A serine on a helix of the target, a CBS domain-containing protein, lies against three aromatic side chains of the starting nanobody. Nearby, the nanobody's CDR3 loop hydrogen-bonds to a target strand. All structures here come from a prediction model, and each outcome compares computed interfaces, not measurements.

Target: MTPVLTQHPAKAHAPHIRDDMTVEVALSLMAGARVDHLVLCDGDDQSTGVITLARLTVLRDAPTYTDRVRLRDVPVG

Starting nanobody: QVQLQESGGGLVQTGGSLRLSCKASGRISSFAYIAWSRQAPGKQREFVASIFGENGKTYYSGSVKGRFTVSRDNAKETVYLQMNDLKPEDSAVYYCAAVRDLSVSISERSFGYWGRGTQVTVSS

Predicted complex (target, then binder):
Amino acid sequence: MTPVLTQHPAKAHAPHIRDDMTVEVALSLMAGARVDHLVLCDGDDQSTGVITLARLTVLRDAPTYTDRVRLRDVPVG
Amino acid sequence: QVQLQESGGGLVQTGGSLRLSCKASGRISSFAYIAWSRQAPGKQREFVASIFGENGKTYYSGSVKGRFTVSRDNAKETVYLQMNDLKPEDSAVYYCAAVRDLSVSISERSFGYWGRGTQVTVSS
Repeated sequence: MTPVLTQHPAKAHAPHIRDDMTVEVALSLMAGARVDHLVLCDGDDQSTGVITLARLTVLRDAPTYTDRVRLRDVPVG
Repeated sequence: QVQLQESGGGLVQTGGSLRLSCKASGRISSFAYIAWSRQAPGKQREFVASIFGENGKTYYSGSVKGRFTVSRDNAKETVYLQMNDLKPEDSAVYYCAAVRDLSVSISERSFGYWGRGTQVTVSS
């Protein structure tokens, strides 16, 4: 069994975030909502992927990271 | 319709301190998430700090961590941003914004325009 990335009330309903928001906002939401991922959406509110705490933490530690990086500029995996 | 009003900005010397206030016209406890952002002329708006309504969890951008503190006073319907050790790079219009609940997509519209902002100018 793979680890459950969402163990709390958001088990099937992770918060959604628009891709023009920044990585910093995404990290702040995950910290406060106690979730390890968010559903990424485009301007038409269509899901385009999932962005994880693990992925964003790696990005934040990169030497090129700035507080202005937007989610649409992060590779979605 | 709830409105947020920022105040407390001004001119301050490098190394100085200011406390910004974000006062809600309704109950501040009704928001799931409250954040401070800032925008300098010609720059993109950037995240500064946030506080969650339910658990009081805070988060700070790397550029302000250790210098700024966000807090909430539910009795006064106000969120504060205490800014210490201010630098010229902190000069900007500071905005507060709030999200009522997390069941809707979080977007710039759900944050972005709840207040008019307050100017902070840090002189060298």

Numbering runs sequentially along each chain, not by an antibody scheme. Each variant mutates the working design, the best nanobody so far, and is compared with it.

## Variant 1

Phenylalanine 52 to leucine (CDR2) with serine 107 to glycine (CDR3) is predicted to weaken binding greatly. Phe52 covers target Leu29, Gly32 and Ala33, while Ser107 rests on target Arg18. Leucine offers less flat surface and glycine may loosen the loop, but no reliable pose emerges to confirm either.

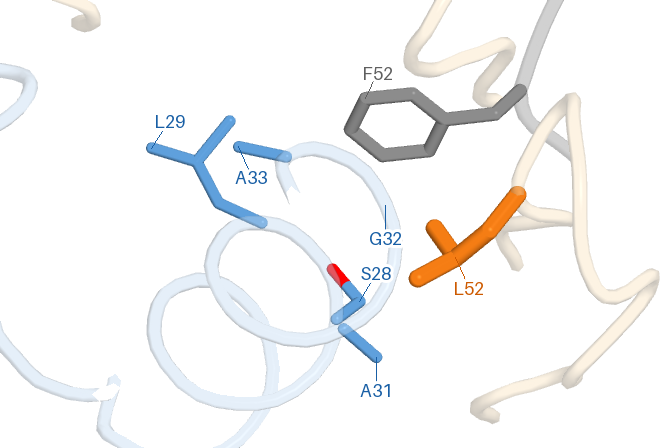
Phenylalanine 52 to leucine near target Leu29, Gly32 and Ala33, with the old side chain gray, the new one orange and target residues blue. Here and below, any dashes link polar atoms that lie close in one sampled model; some don't hold up in repeat predictions, and the text doesn't count them.

## Variant 2

Tyrosine 33 to proline (CDR1), serine 107 to valine and glutamate 108 to glycine give a nanobody predicted to bind far more weakly. Its placement is uncertain. Proline cannot reproduce Tyr33's hydrogen bond to target Ser28 and may distort CDR1. Any relief from removing Glu108's charge near target Asp20 appears insufficient.

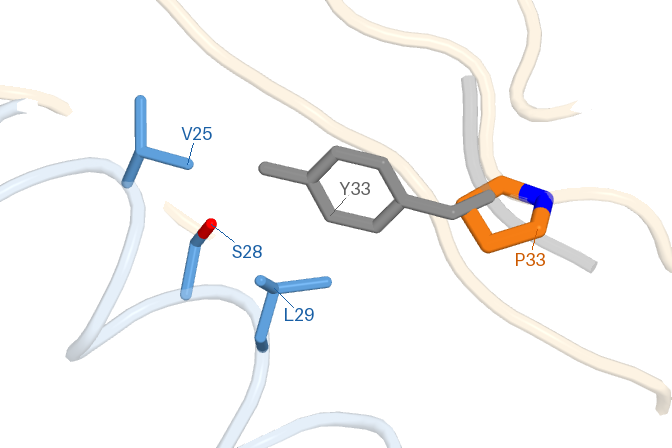
Tyrosine 33 to proline, laid onto the earlier pose, beside target Ser28 and Leu29.

## Variant 3

Together, tyrosine 33 to threonine, tyrosine 59 to phenylalanine (CDR2) and serine 105 to isoleucine (CDR3) are predicted to strengthen binding. Where Ser105 only grazes the target, Ile105 nestles against its His16, Ile17, Arg18, Cys41 and Asp45. Phe59 stays on target Leu27 and Ser28 and trades a hydrogen bond to target Arg60 for packing. Thr33 has no lasting contact, while the backbone of binder Gly62 gains a hydrogen bond to target Glu24.

The newly buried surface at 105 is a plausible source of the gain, though it is not isolated. All three mutations enter the working design.

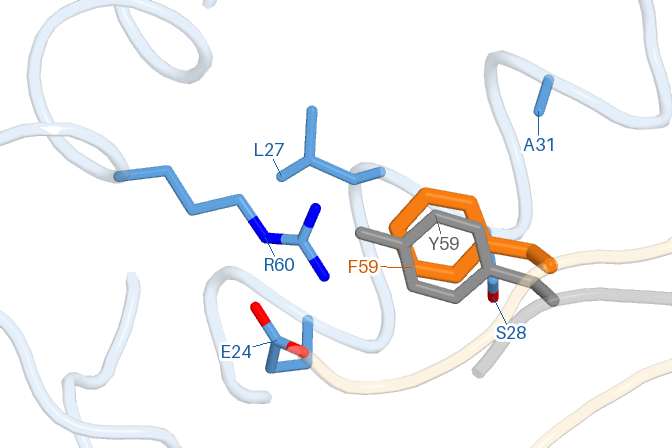
Tyrosine 59 to phenylalanine beside target Leu27, Ser28 and Arg60.

## Variant 4

Phenylalanine 52 to leucine, now with phenylalanine 111 to tyrosine (CDR3), is predicted to weaken binding sharply. The model cannot settle on a pose. Binder Phe111 lies against target Met21, a nonpolar neighbor that may suit a hydroxyl poorly, but the lost ring at 52 could equally be responsible.

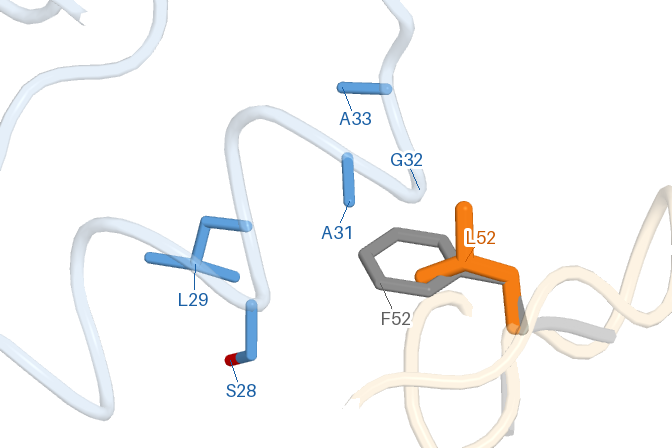
Phenylalanine 52 to leucine, laid onto the earlier pose, near target Leu29, Gly32 and Ala33.

## Variant 5

With asparagine 55 to leucine (CDR2) and isoleucine 106 to methionine (CDR3), the nanobody is predicted to bind much more weakly. No dependable complex forms. Leucine cannot make Asn55's hydrogen bond to the backbone of target Gly32. Ile106 pairs its backbone with target His16 and Arg18 and touches Ile17 and Leu29, an arrangement that flexible methionine may support less well.

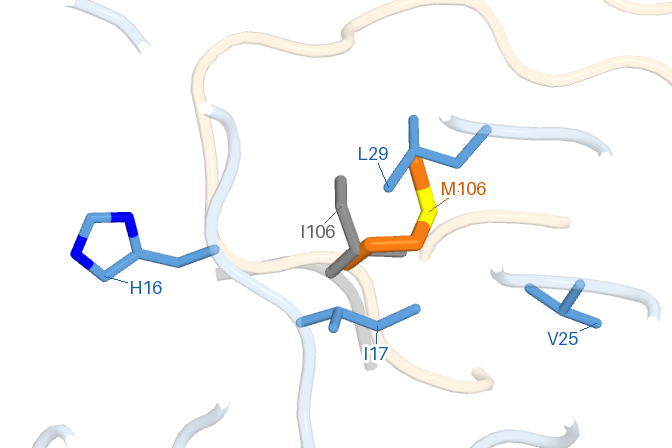
Isoleucine 106 to methionine near target His16, Ile17 and Leu29.

## Variant 6

Phenylalanine 59 to arginine plus arginine 109 to tryptophan (CDR3) is predicted to weaken binding severely. The pose is unresolved. Tryptophan removes a positive charge near target Arg18, but arginine introduces one where Phe59 meets target Arg60, perhaps replacing good packing with repulsion.

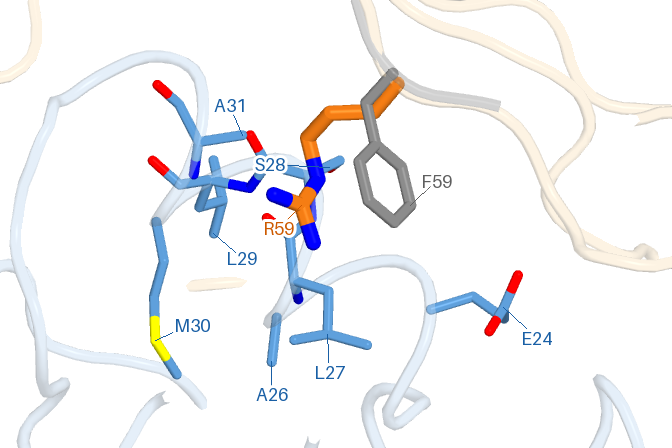
Phenylalanine 59 to arginine, laid onto the earlier pose, near target Leu27, Ser28 and Ala31.

## Variant 7

Three CDR3 mutations, valine 104 to isoleucine, isoleucine 105 to leucine and serine 107 to aspartate, are predicted to weaken binding greatly. Val104 only brushes target His16, whereas Ile105 is well surrounded. Aspartate might pair with target Arg18, but target Asp45 is also nearby. Without a trustworthy pose, the cause stays open.

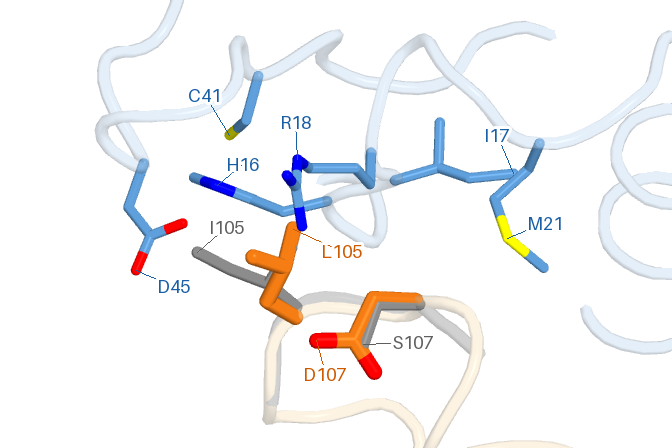
Isoleucine 105 to leucine and serine 107 to aspartate near target His16, Arg18 and Asp45.

## Variant 8

Combining isoleucine 105 to leucine, serine 107 to isoleucine and glutamate 108 to aspartate yields a variant predicted to bind far more weakly. It too lacks a reliable pose. Glu108 hardly reaches target Met21, so suspicion falls on the other two positions. Leucine branches farther from the backbone than isoleucine and may fit the target strand less well, although 107 changes in both Leu105 variants.

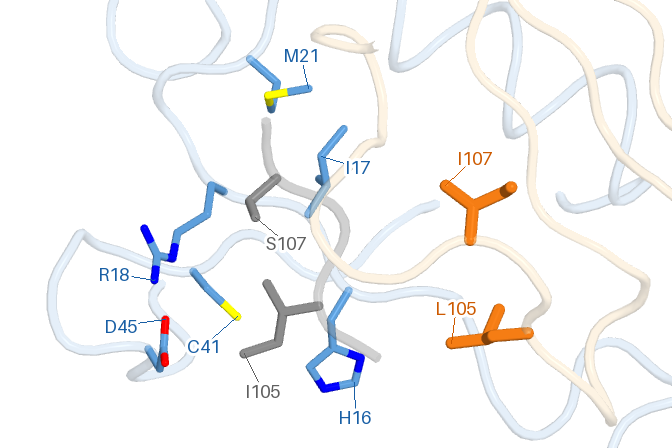
Isoleucine 105 to leucine and serine 107 to isoleucine, laid onto the earlier pose, near target His16, Arg18 and Cys41.

## Variant 9

Phenylalanine 59 to methionine and leucine 102 to isoleucine (CDR3) are predicted to weaken binding by a wide margin. The model finds no convincing placement. Both keep their hydrophobic character, so shape may matter, whether for Phe59's ring on the target helix or for Leu102 against target Pro15.

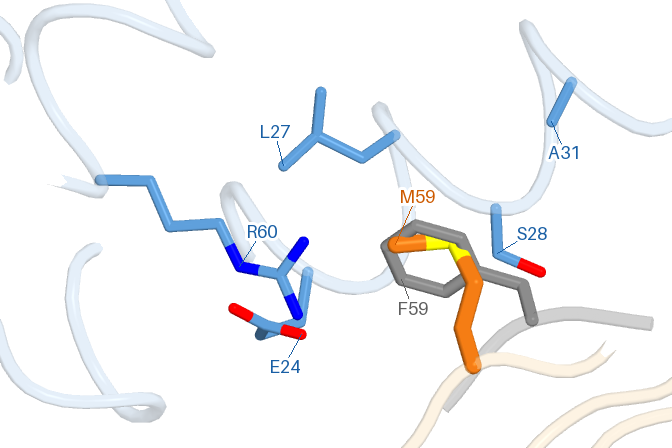
Phenylalanine 59 to methionine beside target Leu27, Ser28 and Arg60.

## Variant 10

After isoleucine 105 to glutamate and isoleucine 106 to threonine, the nanobody is predicted to bind much more weakly. Its position on the target is uncertain. Glutamate would bring a negative charge toward target Asp45, and threonine offers less hydrocarbon to target Ile17 and Leu29. This stretch of CDR3 probably needs to stay nonpolar.

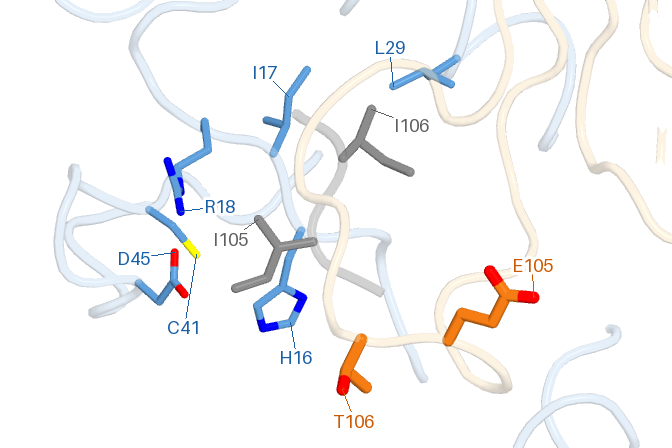
Isoleucine 105 to glutamate and isoleucine 106 to threonine, laid onto the earlier pose, near target Ile17, Leu29 and Asp45.

## Variant 11

Threonine 33 to tyrosine with glycine 112 to alanine (CDR3) is predicted to strengthen binding. Unlike threonine, the restored Tyr33 reaches the helix, hydrogen-bonding to target Ser28 and covering Ser28 and Leu29. Neither residue at 112 holds a contact, so tyrosine is the likelier contributor, though alanine could stiffen the loop. Both mutations carry forward.

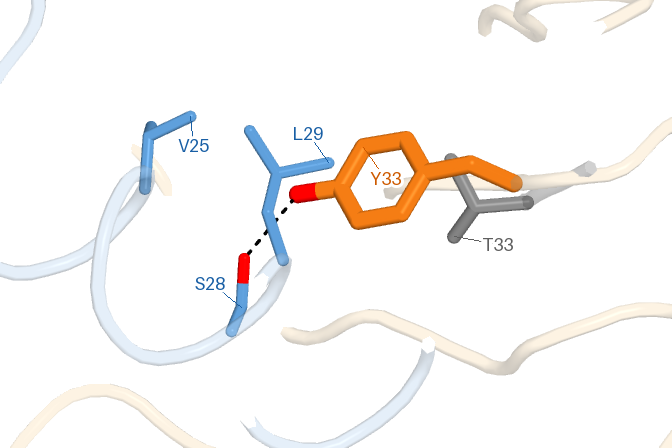
Threonine 33 to tyrosine beside target Ser28 and Leu29.

## Variant 12

Lysine 57 to arginine (CDR2) and serine 107 to lysine are predicted to leave binding about the same. Lys57 lies on target Ala31 and Gly32. Arg57 instead hydrogen-bonds to the Ala31 backbone and lies on Gly32 and Arg34, close to the latter's positive charge. Lys107 keeps serine's contact with target Arg18 and adds a salt bridge to target Asp45, but shares Arg18's charge. Attraction and repulsion may cancel, and neither mutation is kept.

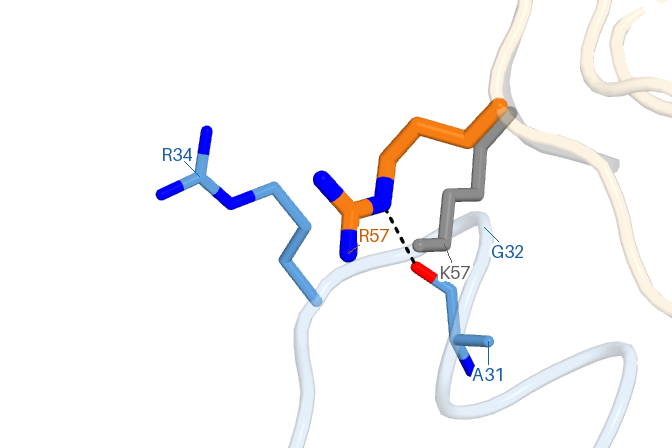
Lysine 57 to arginine beside target Ala31, Gly32 and Arg34.

## Variant 13

Tyrosine 33 to leucine, phenylalanine 52 to leucine and phenylalanine 59 to serine are predicted to weaken binding drastically. Leu33 loses hold of the target, Leu52 retains only target Gly32, and Ser59 just skims target Ser28. The pose shifts, and binder Gln44 and Tyr60 lose hydrogen bonds to target Arg70 and Arg60. Removing three rings probably leaves too little surface against the helix.

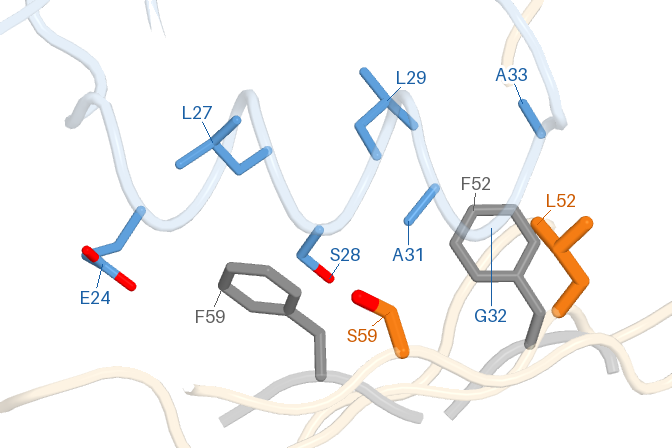
Phenylalanine 59 to serine and phenylalanine 52 to leucine along target Leu27, Ser28, Leu29 and Gly32.

## Variant 14

The variant with glutamate 54 to aspartate (CDR2) and phenylalanine 59 to leucine is predicted to bind far more weakly. Neither acid at 54 engages the target steadily. Leu59 keeps target Ser28 but gives up Leu27 and Arg60, while binder Tyr33 stops packing on Ser28 and binder Tyr60 loses its backbone hydrogen bond. The ring at 59 therefore seems to support neighboring contacts as well as its own.

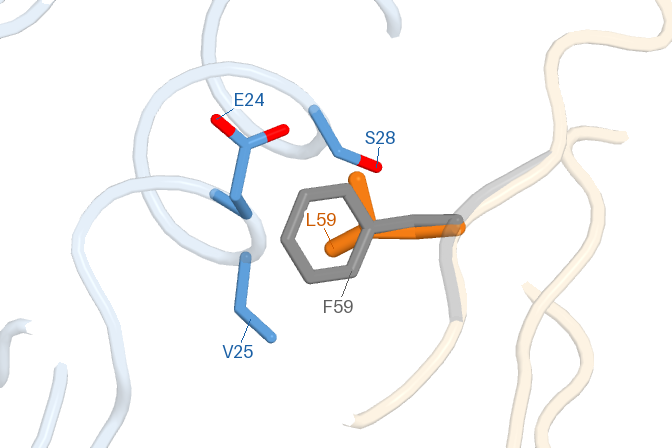
Phenylalanine 59 to leucine, with the old binder laid onto the new pose, near target Glu24, Val25 and Ser28.

## Variant 15

Glycine 53 to serine (CDR2) with lysine 57 to arginine gives a nanobody predicted to bind more tightly. Arg57 keeps target Gly32 and exchanges Ala31 for Arg34, despite the like charge. Binder Phe59 now reaches target Ala31 and binder Phe111 reaches target Val25, although binder Gln44 loses its hydrogen bond to target Arg70.

Position 53 has no steady contact before or after. Since Arg57 brings no net gain in variant 12, serine may help by steadying CDR2, but Lys107 clouds that comparison. Both mutations join the working design.

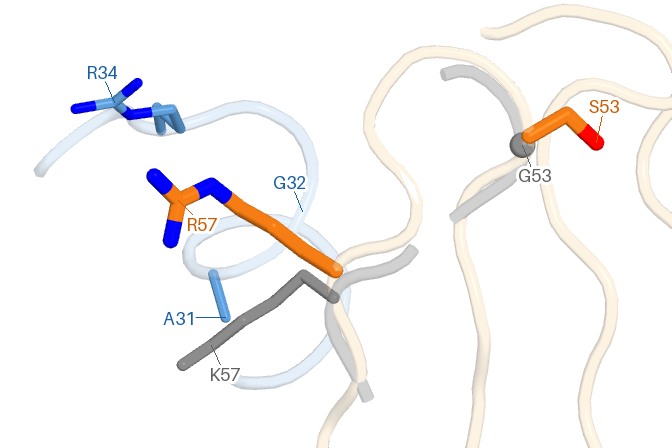
Lysine 57 to arginine and glycine 53 to serine, with target Ala31, Gly32 and Arg34.

## Variant 16

Leucine 102 to serine and phenylalanine 111 to tyrosine are predicted to weaken binding greatly. Ser102 still brushes target Pro15 but loses light contacts with Leu29 and Ala33, and Tyr111 keeps target Met21 but leaves Val25. Target Ser28 now hydrogen-bonds to binder Ser50 instead of Tyr33, and binder Phe59 slips off target Ala31. Added polarity probably unsettles this nonpolar patch.

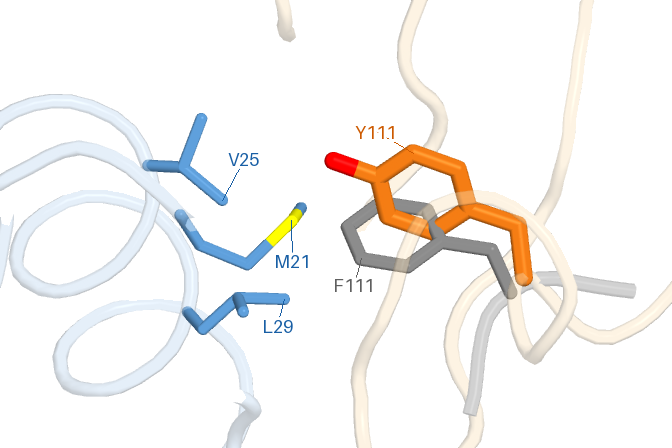
Phenylalanine 111 to tyrosine, with the old binder laid onto the new pose, near target Met21 and Val25.

## Variant 17

Asparagine 55 to aspartate with phenylalanine 59 to arginine is predicted to weaken binding sharply. Asp55 swaps the hydrogen bond to target Gly32 for a salt bridge with target Arg34, and binder Arg57 takes over the Gly32 bond. Arg59 stays on target Leu27 and Ser28 but loses packing on Ala31 and Arg60, whose charge it now faces. Binder Phe111 also leaves target Val25. The new polar contacts apparently cannot offset the repulsion and lost packing.

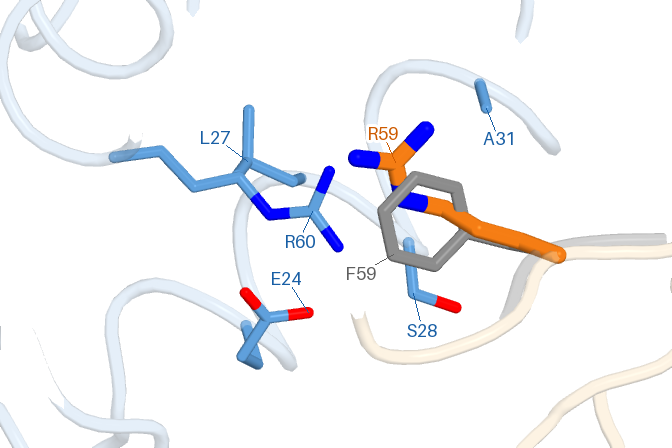
Phenylalanine 59 to arginine beside target Leu27, Ser28, Ala31 and Arg60.

## Variant 18

Carrying tyrosine 33 to leucine, phenylalanine 59 to valine and leucine 102 to glutamate, the nanobody is predicted to bind much more weakly. No credible pose results. Two rings that meet target Ser28 are gone, and a charge is placed near target Pro15, Leu29 and Ala33. Any of these could contribute.

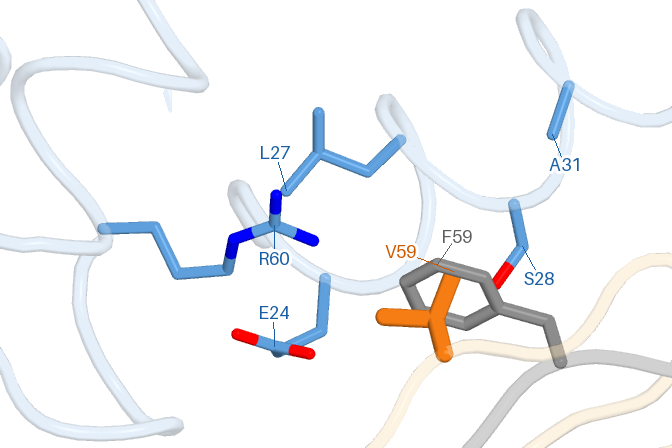
Phenylalanine 59 to valine near target Leu27, Ser28 and Arg60.

## Variant 19

Phenylalanine 59 to tyrosine and isoleucine 106 to leucine are predicted to weaken binding substantially. Tyr59 keeps the ring's contacts with target Leu27, Ser28 and Ala31 and hydrogen-bonds to Arg60 instead of packing on it. Leu106 retains all of isoleucine's contacts. Binder Tyr33 leaves target Leu29 as Leu102 moves onto it, and binder Phe111 leaves target Val25. These small changes do not readily explain so large a drop.

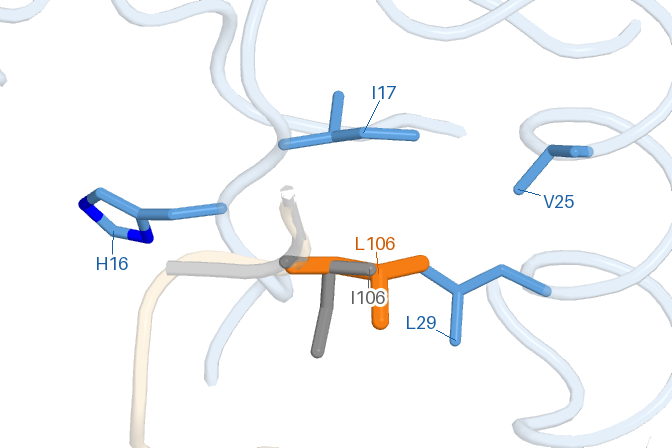
Isoleucine 106 to leucine near target His16, Ile17 and Leu29.

## What the target wants

The best design overall is variant 15, which has a confidently modelled interface and is predicted to bind far more tightly than the start. It differs from the starting nanobody at Ser53, Arg57, Phe59, Ile105 and Ala112.

Final nanobody: QVQLQESGGGLVQTGGSLRLSCKASGRISSFAYIAWSRQAPGKQREFVASIFSENGRTFYSGSVKGRFTVSRDNAKETVYLQMNDLKPEDSAVYYCAAVRDLSVIISERSFAYWGRGTQVTVSS

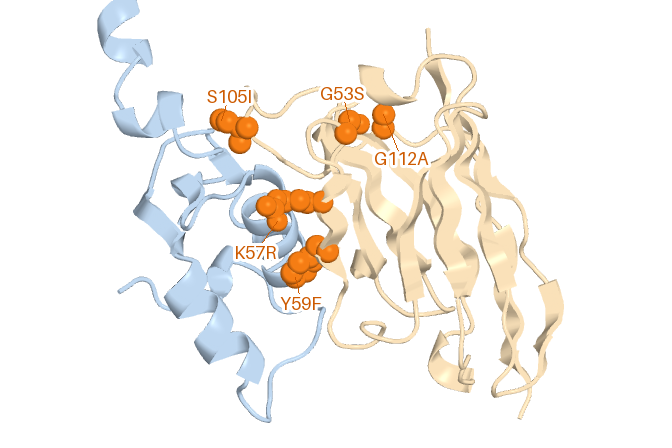
The final complex, with the target pale blue, the binder pale orange and side chains that differ from the start as orange spheres.

The predictions favor aromatic cover over the target helix: binder Tyr33 on Ser28 and Leu29, Phe59 across Leu27, Ser28, Ala31 and Arg60, Phe52 on Gly32, and Phe111 on Met21 and Val25. Framework Phe47, never varied, lies on the same helix. Along the target strand, they favor nonpolar, beta-branched isoleucines at binder 105 and 106, with the backbone of 106 bonded to target His16 and Arg18. At the edge, binder Asn55 supplies a hydrogen bond to target Gly32, position 57 accommodates lysine or arginine, and 107 takes serine, with lysine apparently tolerated.

Because the mutations come in groups, single-position preferences remain inferences. The predictions argue against replacing the rings with smaller or aliphatic side chains, putting positive charge at binder 59, adding polarity at 102, 105, 106 or 111, and assuming that leucine can stand in for isoleucine.